# Substitutions in a nanobody designed against oligoribonuclease

The target was oligoribonuclease.

Target sequence: MPAEQNLIWVDLEMTGLVPEEHRVIEIATIVTDSALNELAQGPVLAIHQSDAELSKMDEWNVNTHTGSGLVDRVKSSGLDEGAAVSETLAFLKEWVSAGASPMCGNSICQDRRFMARHMPELEAYFHYRNLDVSTLKILANLWRPDLPRAPKTGTHQALEDIRESIVELRHYREHFIRVN

Starting nanobody, numbered sequentially along the chain: QVQLVESGGGLVQPGGSLRLSCAASGFEEEGLEIESMGWFRQAPGQGLEAVAAISVSLGITYYADSVKGRFTISRDNSKNTLYLQMNSLRAEDTAVYYCAAEATYPYDDKYDTDYWGQGTLVTVSS

All structures and outcomes described here were predicted by a model, and none was measured.

## 1. Positions 105 and 111

In the binder's CDR3, Tyr105 to Leu and Tyr111 to Trp gave a poorer predicted binder than the starting design, the first incumbent. Tyr105 had rested against target Leu17 and Trp60 and hydrogen-bonded to target Asp58 and Asn61, while Tyr111 lay against target His156. A leucine side chain cannot form such hydrogen bonds, but the variant could not be placed reliably, so its contacts were unknown.

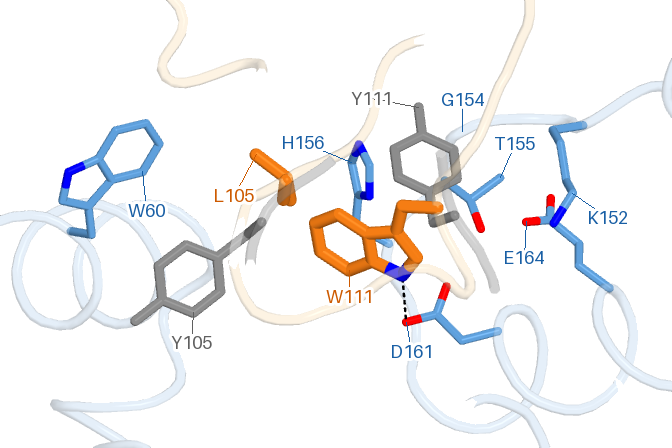
Tyr105 to Leu and Tyr111 to Trp, with old side chains gray, new ones orange, and target residues, including Trp60 and His156, blue. Each close-up shows one of several predicted models, with close polar atoms joined by dashes; the text follows the consensus of the predictions, so the two can differ.

## 2. Positions 105 and 108

The variant with Tyr105 to Arg and Asp108 to Ile scored below the incumbent. Its binding geometry was uncertain. Binder Asp108 had only grazed target Trp60, so exchanging the well-packed ring at 105 for a flexible cation seemed the likelier cause.

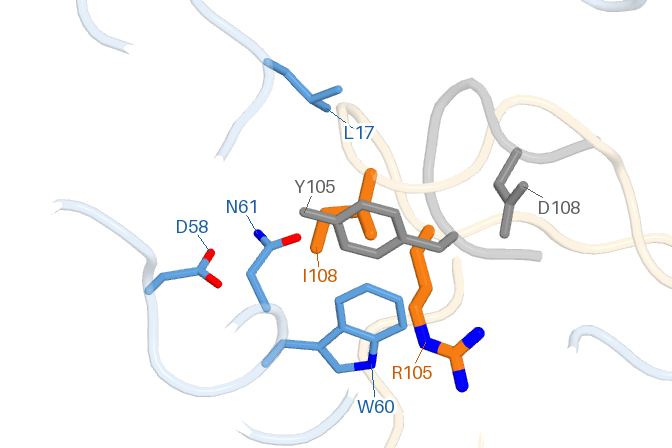
Tyr105 to Arg and Asp108 to Ile, with target Leu17, Asp58, Trp60 and Asn61.

## 3. Positions 62, 105 and 108

With Tyr62 to Leu, Tyr105 to Leu and Asp108 to Ser, predicted affinity was lower. No dependable complex emerged. In CDR2, Tyr62 had covered target loop residues Pro145 and Asp146, so aromatic surface was removed from separate parts of the interface at once.

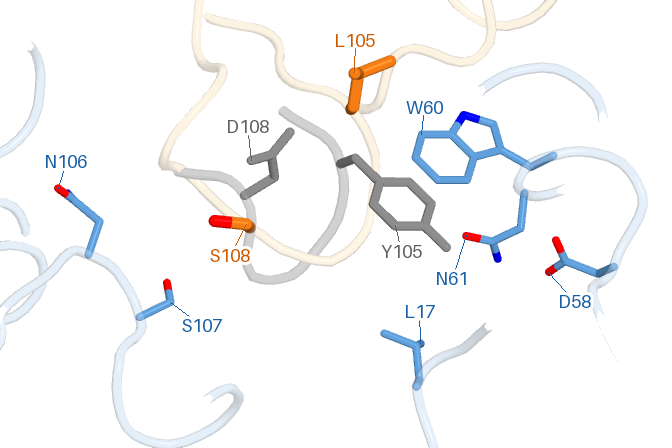
Tyr105 to Leu and Asp108 to Ser, with target Leu17, Trp60, Asn106 and Ser107.

## 4. Positions 62 and 105

Tyr62 to Asn with Tyr105 to Leu was predicted to be harmful. The model again settled on no clear arrangement. Binder Asp108 was intact this time, so replacing the two tyrosines with these smaller residues was enough to cause a decline.

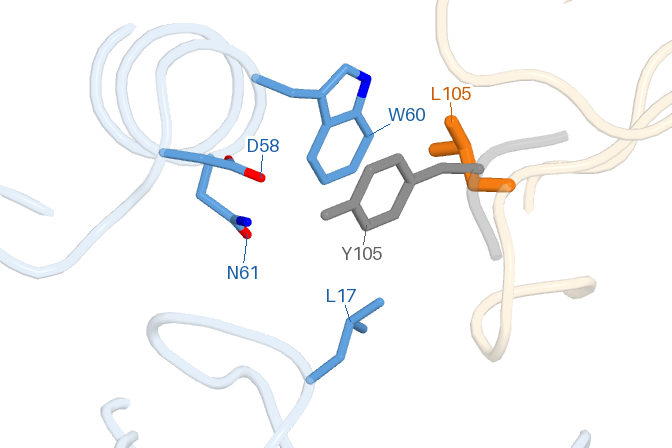
Tyr105 to Leu, with target Leu17, Asp58, Trp60 and Asn61.

## 5. Positions 62 and 108

Tyr62 to Phe with Asp108 to Asn was predicted to be harmless, but brought no gain and was not kept. Phe62 held on to target Pro145 but not Asp146, and Asn108 brushed target Trp60 as the aspartate had. Neither the hydroxyl at 62 nor the charge at 108 appeared essential.

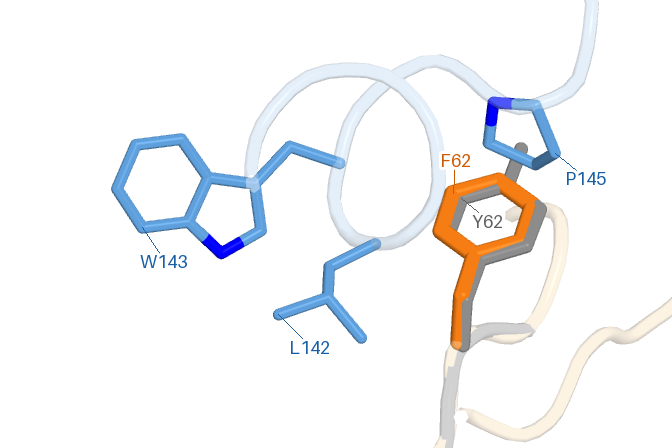
Tyr62 to Phe, with the old binder laid onto the new pose, beside target Leu142, Trp143 and Pro145.

## 6. Positions 110 and 112

Lys110 to Arg and Asp112 to Tyr, both in CDR3, scored about level with the incumbent, which stayed. Arg110 preserved the salt bridge to target Asp11 and added hydrogen bonds to target Ser165 and the Asp161 backbone. Tyr112 leaned on target Arg149 but gave up the aspartate's salt bridges to target Lys137 and Lys152. Gains at one position may have offset losses at the other.

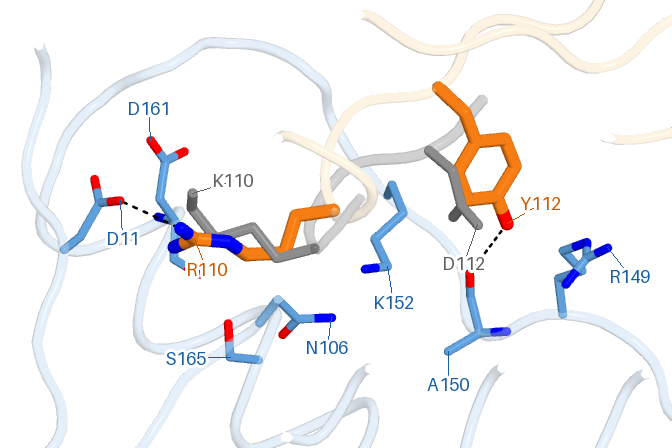
Lys110 to Arg and Asp112 to Tyr, with target Asp11, Arg149, Lys152, Asp161 and Ser165.

## 7. Positions 35, 105 and 109

Glu35 to Asn, Tyr105 to Met and Asp109 to Gln made the nanobody less likely to bind, by the model. The new contacts could not be assigned. Glu35 in CDR1 had lacked a steady partner, but Asp109 in CDR3 had hydrogen-bonded to target Asn106, Ser107 and Ser134 and paired with target Lys137. A longer, neutral glutamine plausibly suited that polar site poorly, although the loss of Tyr105 could also have been responsible.

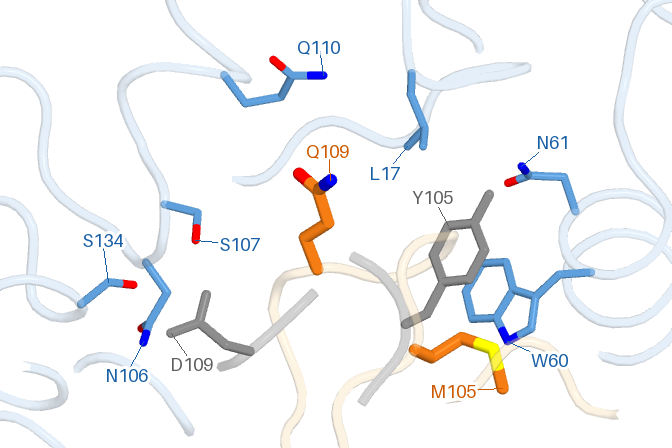
Asp109 to Gln and Tyr105 to Met, with the variant laid onto the earlier design's pose, beside target Trp60, Asn106, Ser107 and Ser134.

## 8. Positions 102, 104 and 113

The CDR3 substitutions Glu102 to Lys, Thr104 to Gln and Thr113 to Tyr scored above the incumbent, and all were carried forward. Lys102 gave up the glutamate's salt bridge to target Arg149, but still lay against that residue and hydrogen-bonded to the backbone of target Leu147. Binder Glu35 now paired with Arg149. Gln104 found no steady partner, and Tyr113 only skimmed the target.

Elsewhere, binder Ala53 met target Pro145, while binder Tyr105 lost its contacts with target Leu17 and Asn61. The gain could not be credited to any single substitution.

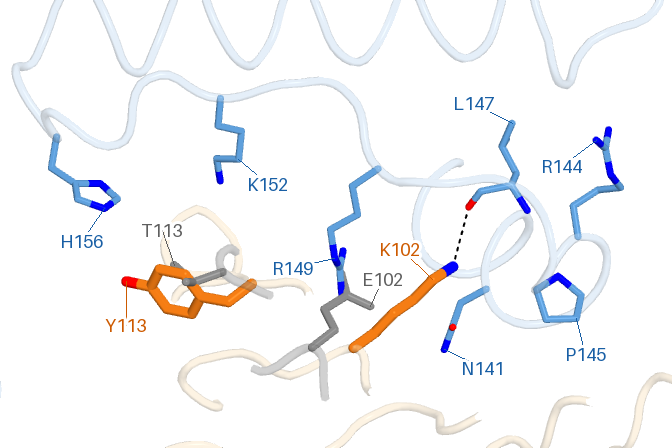
Glu102 to Lys and Thr113 to Tyr, with target Asn141, Leu147, Arg149 and His156.

## 9. Positions 109 and 112

After Asp109 to Ser and Asp112 to Gln, predicted affinity was lower than the new incumbent's. Ser109 kept a hydrogen bond to target Ser107 but lost Ser134 and Lys137. Asp112 had formed salt bridges with target Lys137, Arg149 and Lys152, whereas Gln112 offered only hydrogen bonds to target Asn141 and Arg149. Neutral side chains were probably weaker partners for this basic patch.

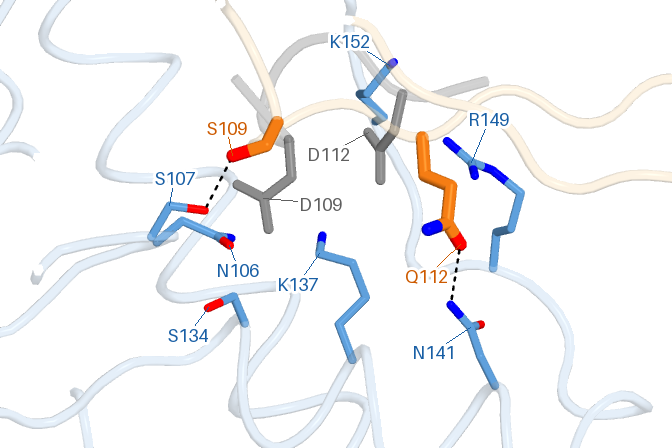
Asp109 to Ser and Asp112 to Gln, with target Ser107, Ser134, Lys137, Arg149 and Lys152.

## 10. Positions 105 and 112

Combining Tyr105 to Met with Asp112 to Gln produced a poorer predicted binder. Met105 still lay against target Trp60, and Gln112 hydrogen-bonded to target Lys137 and Arg149. The clearest loss was the charge pairing at 112, though methionine may also have been an imperfect stand-in for a ring.

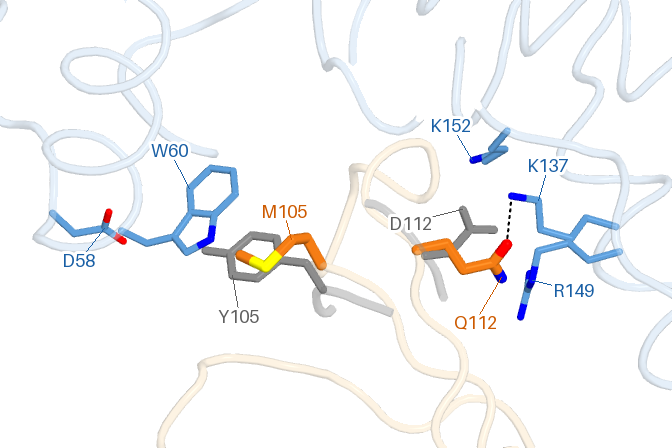
Tyr105 to Met and Asp112 to Gln, with target Trp60, Lys137, Arg149 and Lys152.

## 11. Positions 102, 109 and 112

The variant bearing Lys102 to Asp, Asp109 to Ser and Asp112 to Ser scored far below the incumbent. It had no trustworthy placement on the target. The carboxylates that had paired with target Lys137 were gone, as was the lysine that had reached the backbone of target Leu147. A new acid at 102 evidently did not compensate.

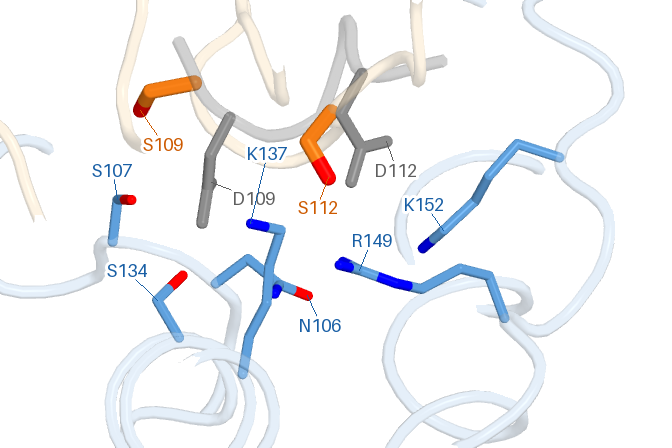
Asp109 to Ser and Asp112 to Ser, with target Ser107, Ser134, Lys137, Arg149 and Lys152.

## 12. Positions 36 and 62

Ser36 to Asp in CDR1, together with Tyr62 to Phe, was predicted to be very harmful. The modelled complex was too uncertain to read. Ser36 had lightly touched target Asn141, and Tyr62 had rested on target Pro145. Since Phe62 was tolerated in variant 5, albeit in a different background, suspicion fell on Asp36, whose charge may have been costly to bury.

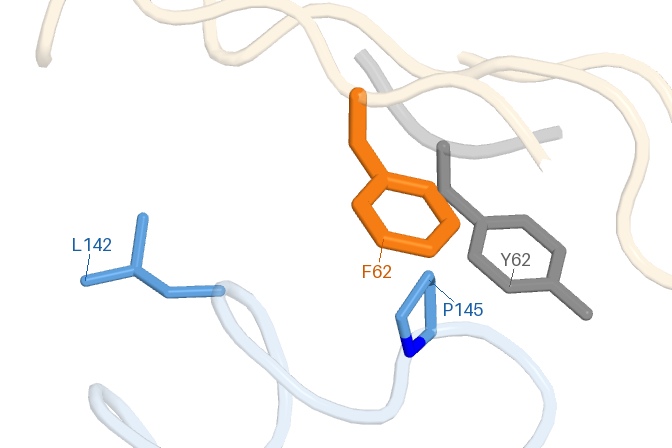
Tyr62 to Phe, with target Leu142 and Pro145.

## 13. Positions 103 and 112

With Ala103 to Trp and Asp112 to Tyr in CDR3, the design was less likely to bind, by the model. Despite its bulk, Trp103 merely grazed target Arg149, as alanine had. Tyr112 lay along target Arg149 and Lys152 without the former salt bridges, and binder Asp109 and Glu35 lost theirs as well. Aromatic packing apparently did not make up for the charge pairing.

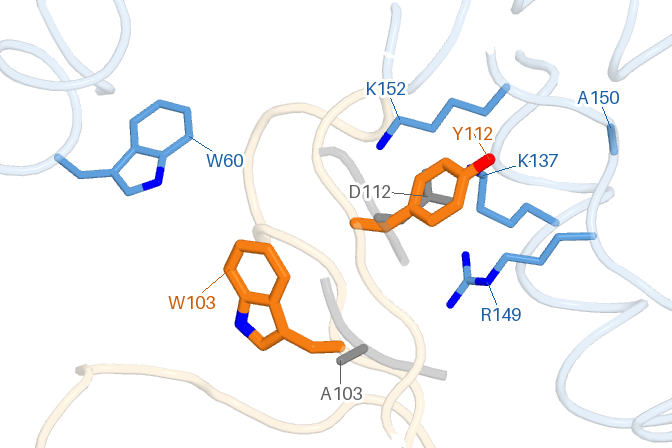
Ala103 to Trp and Asp112 to Tyr, with target Trp60, Lys137, Arg149 and Lys152.

## 14. Positions 36 and 106

With Ser36 to Thr and Pro106 to Arg, predicted affinity was higher, and this variant became the incumbent. Where serine had scarcely reached target Asn141, Thr36 fitted against both Asn141 and Pro145. Binder Ser55 also gained packing and a hydrogen bond to the backbone of target Leu142. Threonine's extra methyl group may have filled a small gap without adding charge. Neither residue at 106 made steady contact, though removing proline could have altered the CDR3 loop.

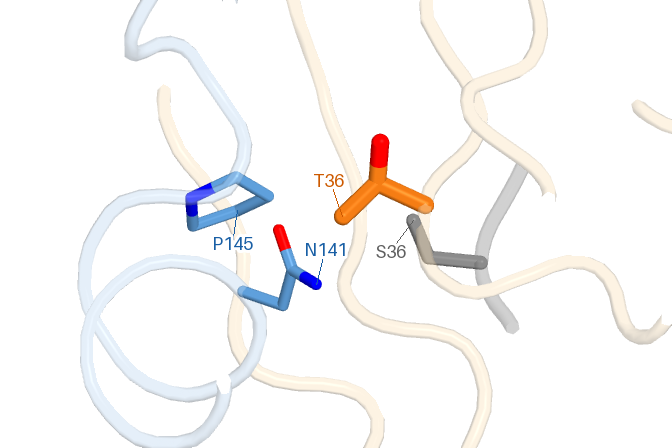
Ser36 to Thr, with target Asn141 and Pro145.

## 15. Positions 36, 112 and 113

Thr36 to Tyr, Asp112 to Trp and Tyr113 to Gln yielded a much poorer predicted binder. The model could not position it with confidence. Tyrosine may have been too large for threonine's place beside target Asn141 and Pro145, and tryptophan could not reproduce the salt bridges of Asp112. Tyr113 had bonded to target Arg149 through the backbone, making its side chain a less obvious cause.

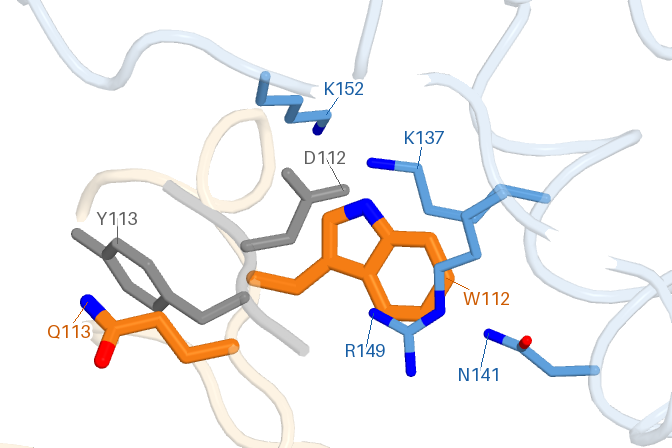
Asp112 to Trp and Tyr113 to Gln, with target Lys137, Asn141, Arg149 and Lys152.

## 16. Positions 57 and 58

In CDR2, Ser57 to Ile and Leu58 to Gly scored above the incumbent, and both were kept. Previously Leu58 had pressed against target Leu142, a helix residue that Ser57 hardly reached. Now Ile57 supplied that hydrophobic contact, and Gly58 had no steady partner. Isoleucine may have fitted better, or glycine may have eased the loop's turn, but the contacts alone did not explain the gain.

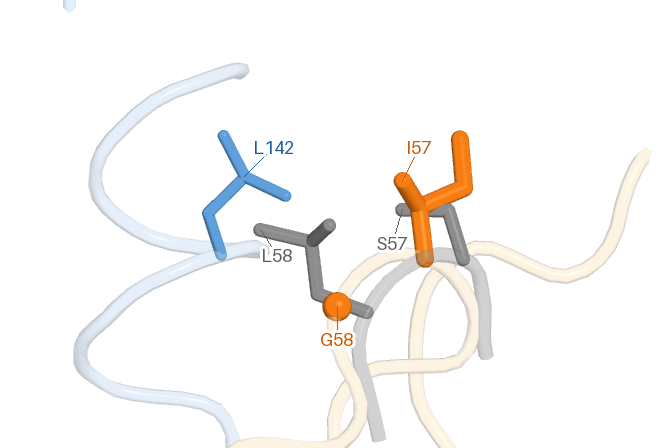
Ser57 to Ile and Leu58 to Gly, with target Leu142.

## The resulting design and what the predictions favored

Variant 16 was the best overall, a far better predicted binder than the start, with a confidently modelled interface. It carried Ser36 to Thr, Ser57 to Ile, Leu58 to Gly, Glu102 to Lys, Thr104 to Gln, Pro106 to Arg and Thr113 to Tyr.

Final sequence: QVQLVESGGGLVQPGGSLRLSCAASGFEEEGLEIETMGWFRQAPGQGLEAVAAISVIGGITYYADSVKGRFTISRDNSKNTLYLQMNSLRAEDTAVYYCAAKAQYRYDDKYDYDYWGQGTLVTVSS

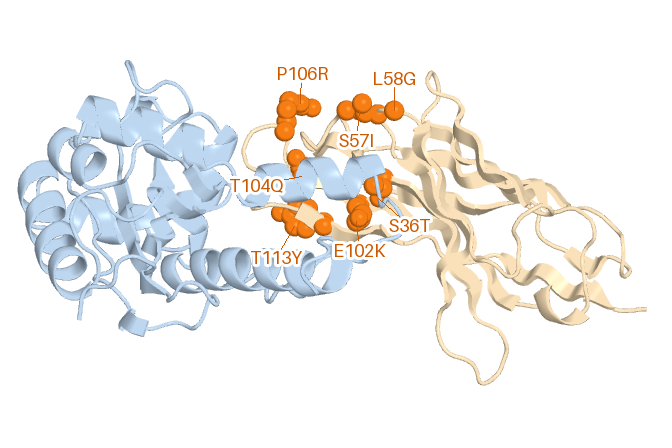
The whole final complex, with the target pale blue, the binder pale orange and side chains that differ from the start as orange spheres.

The predictions favored complementary charges in CDR3. Binder Asp109, Asp112 and Asp114 met the target's basic patch of Lys137, Arg149 and Lys152, while a cation at 110 paired with target Asp11 and Glu13. Binder Lys102 hydrogen-bonded to target Asn141 and the Leu147 backbone, and tyrosines at 105, 107 and 111 covered target Leu17, Trp60, Thr64 and His156. Along target residues 141 to 146, the favored binder offered a small, neutral threonine at 36, hydrophobic side chains at 57 and 60, and an aromatic ring at 62.

Because substitutions always came in groups, lessons about single positions remained inferences. Every variant that replaced Tyr105 or Asp109 scored below its incumbent, and losing Asp112 was tolerated only alongside Arg110. The predictions therefore favored keeping that ring and those acids, and avoiding an acidic or bulky side chain at 36.